The target is a DUF302 domain-containing protein from Gammaproteobacteria.

Target sequence: MNLPKPGKGAFFLTALLLSTLVLPASPGWTQTLPKPEVVGSSWVYKTQGLYHNVRDDLVQAIQDEGLVISYTAHLASMLRRTADATGAKKQVYENAESLLFCSAELTYELTLSNPHNITLCPYSISIYTLSETPDTVNLSIRAPELEQADYAAVHQLLEQIIAGTLSW

Starting nanobody, numbered sequentially rather than by an antibody scheme: QVQLQESGGGLVQPGGSLRLSCAASGSISSIRTMGWYRQAPGKQRELVAAIRSDGRTKYADSVKGRFTISRDNAKNTVYLQMNSLKPEDTAVYYCTANDLYTDERYWGQGTQVTVSS

All structures and outcomes described here are computed predictions, and none has been measured.

Q: What happens when the nanobody receives R32N in CDR1 and D54S in CDR2?

A: The mutant is predicted to bind more weakly, so the starting design stays. In that design, R32 forms a salt bridge with target D56, and D54 hydrogen-bonds to target N53. The mutations remove both charges and shorten both side chains, which may loosen the hold on this target helix. The mutant cannot be placed reliably, so its own contacts are unknown.

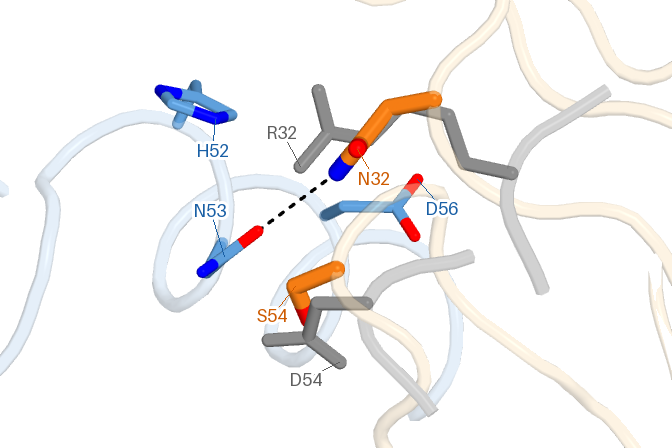
R32N and D54S with target H52, N53 and D56, showing old side chains in gray, new ones in orange and target residues in blue. Only one of the repeated predictions is pictured each time, with dashes for its possible hydrogen bonds; some don't hold up in repeat predictions, and the text doesn't count them.

Q: How does R105N, in CDR3, compare with the starting design?

A: It ranks lower and is dropped. R105 lies against target Q63 and pairs with the negative charge of target D64. Asparagine is neutral and much shorter, so it probably cannot replace that salt bridge, although there is no dependable model of the complex to confirm this.

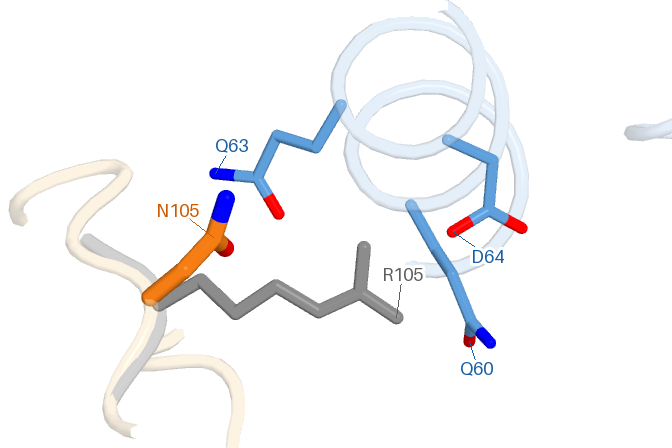
R105N overlaid on the earlier pose, with target Q60, Q63 and D64.

Q: What does R32N do when paired with R52Y in CDR2?

A: Predicted affinity rises sharply, and this becomes the best design so far. N32 replaces the salt bridge to target D56 with hydrogen bonds to D56, N53 and the backbone of H52 on the target. Y52 still rests on target N53, leaves target W168, and meets target D57 with a hydrogen bond instead of a salt bridge.

The nanobody also shifts: its T33 now hydrogen-bonds to target D56, while its A50 and R56 lose touch with W168. Neutral polar groups may fit this helix better than long arginines do. Since R32N also appears in the first mutant, R52Y is the likelier driver, but neither is tested alone.

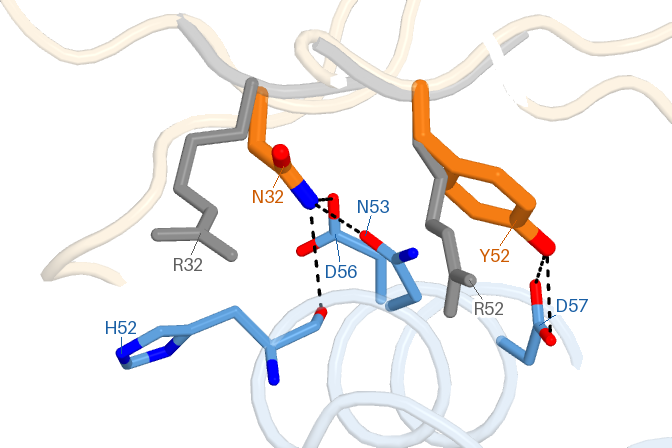
R52Y and R32N with target H52, N53, D56 and D57, the old binder overlaid on the new pose.

Q: With those mutations carried forward, what is the effect of Y52F?

A: The mutant comes out far behind in the prediction, and Y52 stays. Phenylalanine keeps the ring but lacks the hydroxyl, which suggests that tyrosine's hydrogen bond to target D57 matters greatly and that a ring against target N53 is not enough. No trustworthy binding geometry emerges for the mutant.

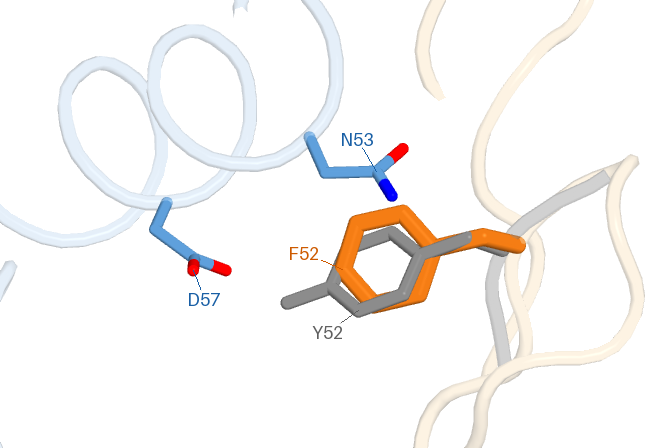
Y52F with target N53 and D57.

Q: How do D54H in CDR2 and D103Y in CDR3 fare together?

A: The pair is computed to be strongly unfavorable and is discarded. D54 hydrogen-bonds to target N53. D103 forms a salt bridge with target R55, touches I69, and hydrogen-bonds to T72 and, through its own backbone, to Q63. Bulky rings in place of these small acids plausibly disrupt the polar contacts, but the mutant's placement is uncertain and neither mutation can be singled out.

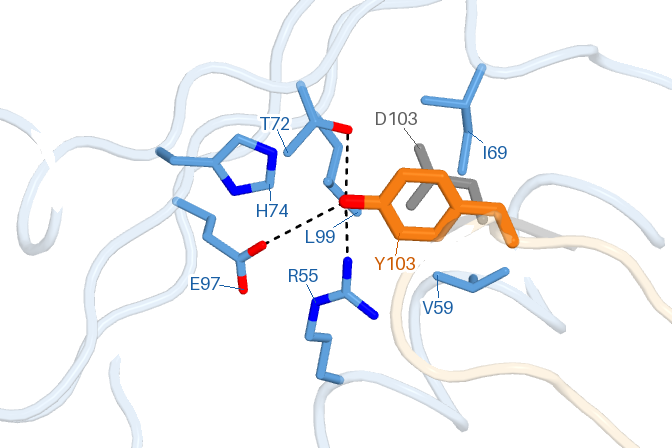
D103Y with target R55, V59, I69, T72, H74, E97 and L99.

Q: What about K58E in CDR2 with N98G in CDR3?

A: Predicted affinity falls steeply, so neither is kept. K58 pairs with target D57 and leans on target W168, while N98 sits against target D56. Glutamate would put a negative charge beside D57, and glycine would remove a side chain and loosen the loop. Either could explain the result, as the modelled complex is too uncertain to interpret.

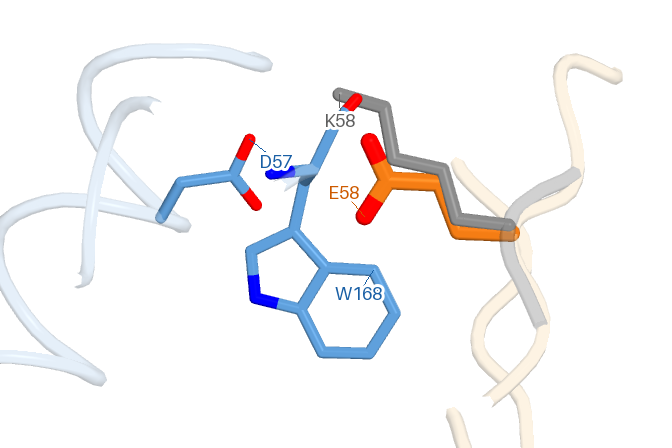
K58E overlaid on the earlier pose, with target D57 and W168.

Q: Where does a mutant with Y52P and D103F rank?

A: It ranks lower than the best design so far and is set aside. P52 touches target W168 instead of N53 and D57. F103 keeps the backbone hydrogen bond to target Q63 and spreads over target R55, V59, I69 and L99, but cannot form the salt bridge. The nanobody shifts, and its R56 takes over from K58 as the partner of target D57. The added nonpolar contact apparently does not repay the lost polar bonds.

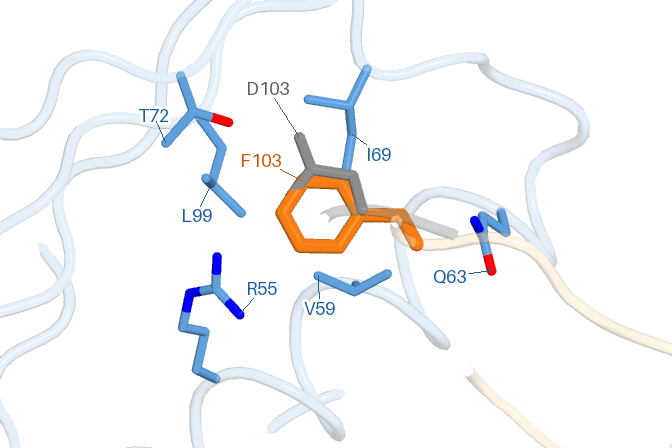
D103F with target R55, V59, Q63, I69, T72 and L99.

Q: What follows from T33V in CDR1?

A: This mutant is predicted to bind much more weakly, so T33 remains. Threonine hydrogen-bonds to target D56 through both its side chain and its backbone. Valine has nearly the same shape and still touches D56, but those bonds disappear, and the neighboring N32 no longer rests against the aspartate. Putting a methyl where a hydroxyl meets a carboxylate is the likely cost.

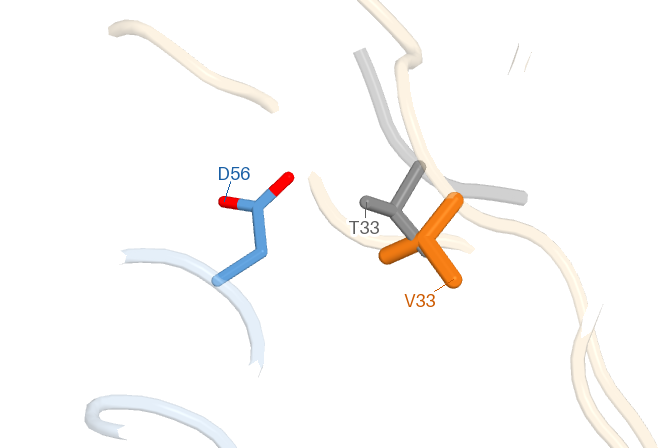
T33V with target D56.

Q: How does the prediction respond to L100S in CDR3?

A: The mutant comes out ahead and becomes the best design so far. Leucine lies against target H52, whereas serine hydrogen-bonds to target D56. Nearby, the nanobody's D103 gains contact with target V59 and loses its hydrogen bond to target T72. Another polar partner for D56 seems to be worth more here than the leucine contact.

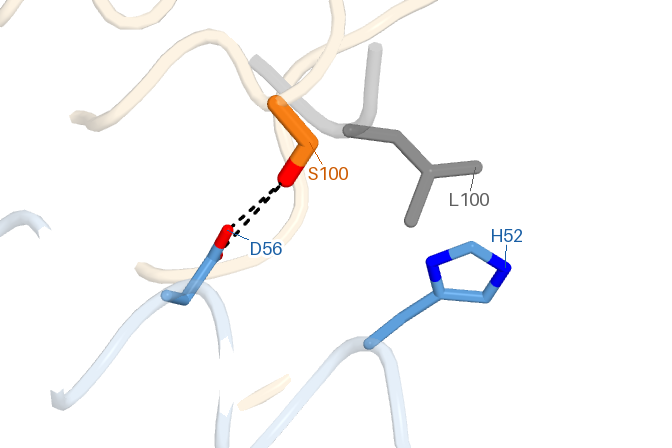
L100S with target H52 and D56.

Q: With S100 in place, what do Y52M and D54G do in CDR2?

A: They rank far lower and are not retained. Y52 lies across target N53 and D57 and hydrogen-bonds to D57, while D54 bonds to N53. Methionine has no hydroxyl and glycine no side chain, so CDR2 probably loses these polar anchors. The prediction does not settle on a credible arrangement for this mutant.

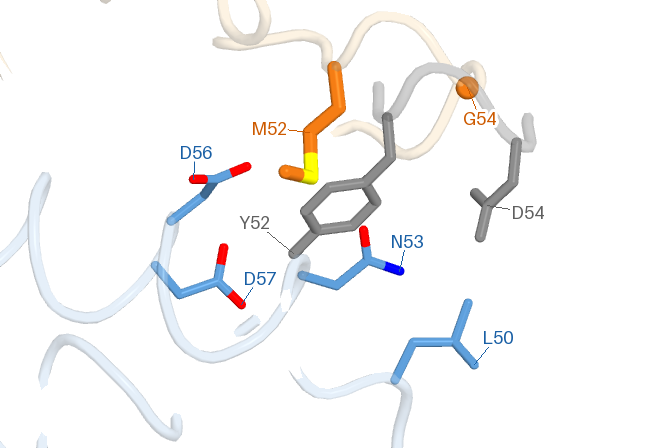
Y52M and D54G with target L50, N53, D56 and D57.

Q: What is the effect of I28T in CDR1?

A: Predicted affinity is essentially unchanged, and the best design so far keeps I28. Neither isoleucine nor threonine makes a lasting contact with the target, which probably explains why a change in polarity is tolerated here.

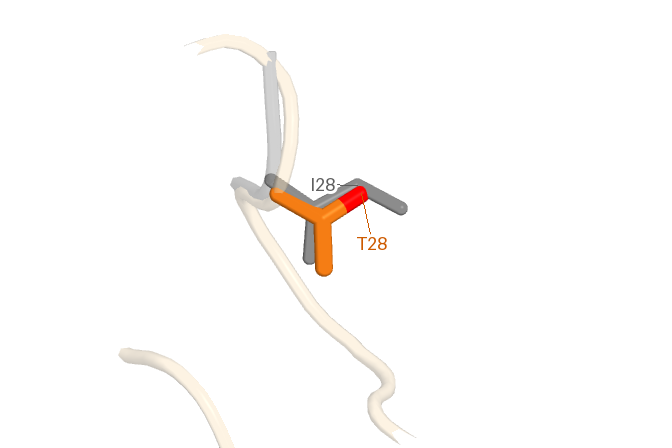
I28T, with no target residue near enough to be drawn.

Q: How do the CDR2 mutations S53I and Y59R fare?

A: Together they are computed to be favorable, and both join the best design so far. Nanobody position 53 has no consistent target contact before or after, and position 59 only grazes target W168 as either tyrosine or arginine. The contacts do not explain this gain.

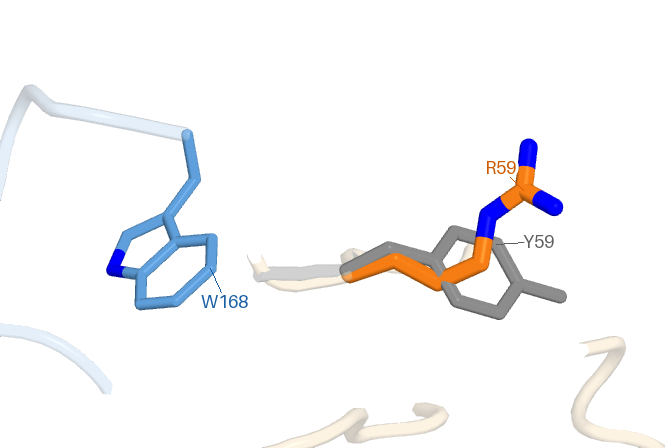
Y59R with target W168, the old binder overlaid on the new pose.

Q: What happens when Y52D is combined with the reversion S100L?

A: The mutant falls far behind in the prediction and is dropped. D52 only brushes target N53 and loses tyrosine's hydrogen bond to target D57, whose charge may repel it. L100 returns to target H52, giving up the bond to target D56. The nanobody shifts so that its R56 pairs with D57, and its A50 replaces L47 against target W168, apparently without making up the loss.

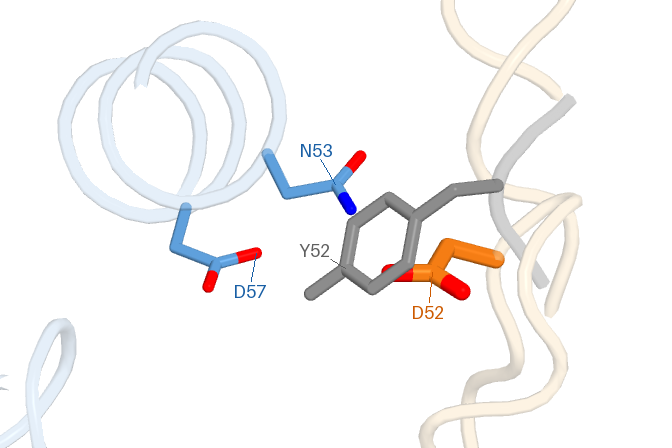
Y52D with target N53 and D57.

Q: What comes of N32S together with D54T?

A: Binding is predicted to be much weaker, so both are left behind. N32 and D54 each hydrogen-bond to target N53. S32 bonds only to target D56, and T54 merely skims target L50 and N53. The nanobody's S100 also loses its bond to D56. Although R105 gains hydrogen bonds to target Q63 and the Q60 backbone, the losses around N53 and D56 seem to weigh more.

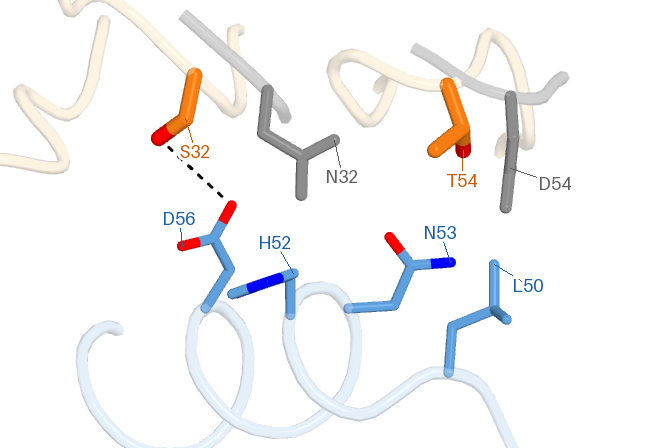
N32S and D54T with target L50, H52, N53 and D56.

Q: How does the reversion R59Y perform alongside R105Q?

A: Predicted affinity falls, and the best design so far is unchanged. Nanobody position 59 stays at the fringe of target W168. Q105 loses the salt bridge to target D64 and has only glancing contact with target Q60, Q63 and D64, while S100 loses its bond to target D56. The missing charge at 105 is a plausible cause, though undoing Y59R may contribute.

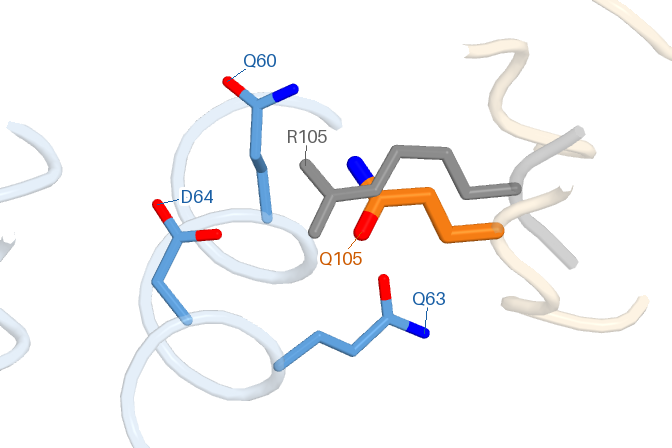
R105Q with target Q60, Q63 and D64.

Q: What do R59K and R105E do at the same positions?

A: This mutant ranks lower, so both arginines stay. K59, like arginine, hardly reaches target W168. E105 still lies against target Q63, but the salt bridge is gone and its charge now matches that of target D64. Taken with R105N and R105Q, this suggests a preference for a long, positive side chain at 105.

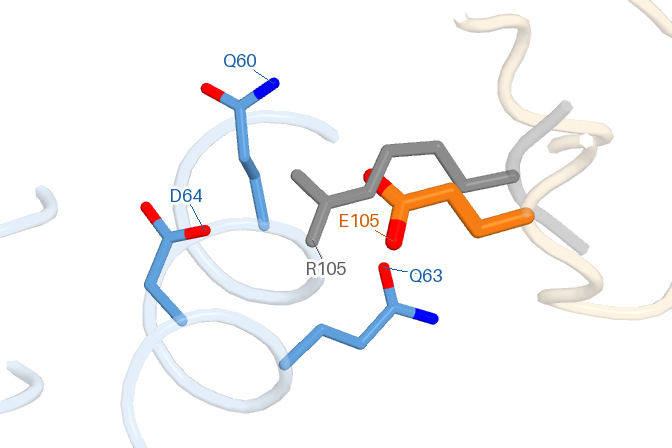
R105E with target Q60, Q63 and D64.

Q: What is the result of N32T in CDR1 with N98L in CDR3?

A: The mutant is predicted to bind more tightly, and both mutations are kept. T32 holds a hydrogen bond to target D56 but gives up the one to target N53. Where N98 scarcely meets D56, L98 settles against both it and target V59. Elsewhere, D103 gains contact with target I69, and R105 hydrogen-bonds to target Q63.

The hydrogen bonds from S100 and the T33 backbone to target D56 are lost, as is the one from framework Y37 to target Q60. A better nonpolar fit around V59 may outweigh these losses, but neither mutation is tested alone.

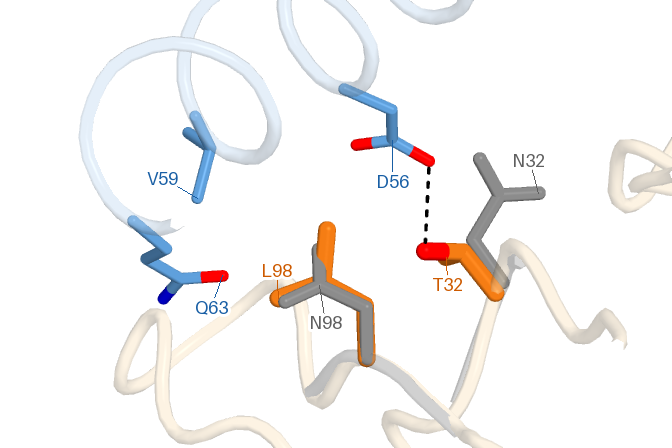
N32T and N98L with target D56, V59 and Q63, the old binder overlaid on the new pose.

Q: Which design ranks highest overall?

A: The last mutant does. It carries R32T, R52Y, S53I, Y59R, N98L and L100S relative to the start, is predicted to bind far more tightly than the starting design, and has a confidently modelled interface.

Final sequence: QVQLQESGGGLVQPGGSLRLSCAASGSISSITTMGWYRQAPGKQRELVAAIYIDGRTKRADSVKGRFTISRDNAKNTVYLQMNSLKPEDTAVYYCTALDSYTDERYWGQGTQVTVSS

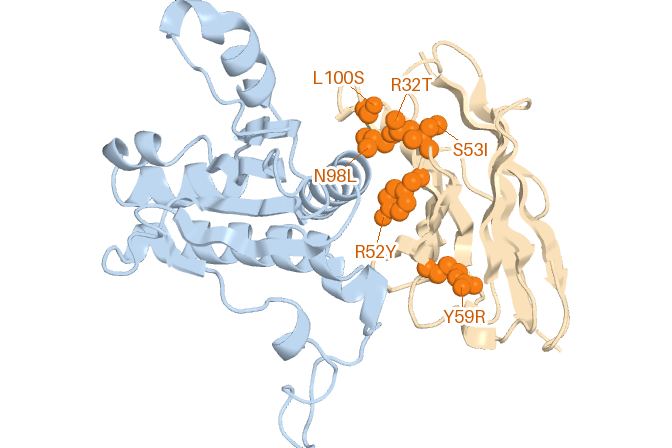
The whole final complex, with the target in pale blue, the nanobody in pale orange and the side chains that differ from the start as orange spheres.

Q: What does this target want from a binder?

A: The predictions favor well-placed polar partners along the target's helix from N53 to D64. The clearest cases, each isolated by a single mutation, are the hydroxyls of nanobody T33, facing target D56, and Y52, facing target D57. A modest polar side chain at nanobody position 32 also serves D56, and D54 serves target N53. Serine is preferred to leucine at 100, although its hydrogen bond does not persist in the final model.

Around that core, the favored designs match charges, with nanobody K58 opposite target D57 and D103 opposite target R55. Arginine is preferred at 105, where it pairs with target D64 in earlier designs and bonds to target Q63 in the final one, while Y37 hydrogen-bonds to D64. Nonpolar contact has a place too, with nanobody L98 on target V59 and L47 on target W168.

The predictions argue against removing the hydroxyl at nanobody position 33 or 52, even when shape is preserved, and against a shorter, neutral or acidic side chain at 105. With less certainty, because the evidence comes from paired mutations, they also disfavor replacing D54, reversing the charge at 58 and putting an aromatic ring at 103.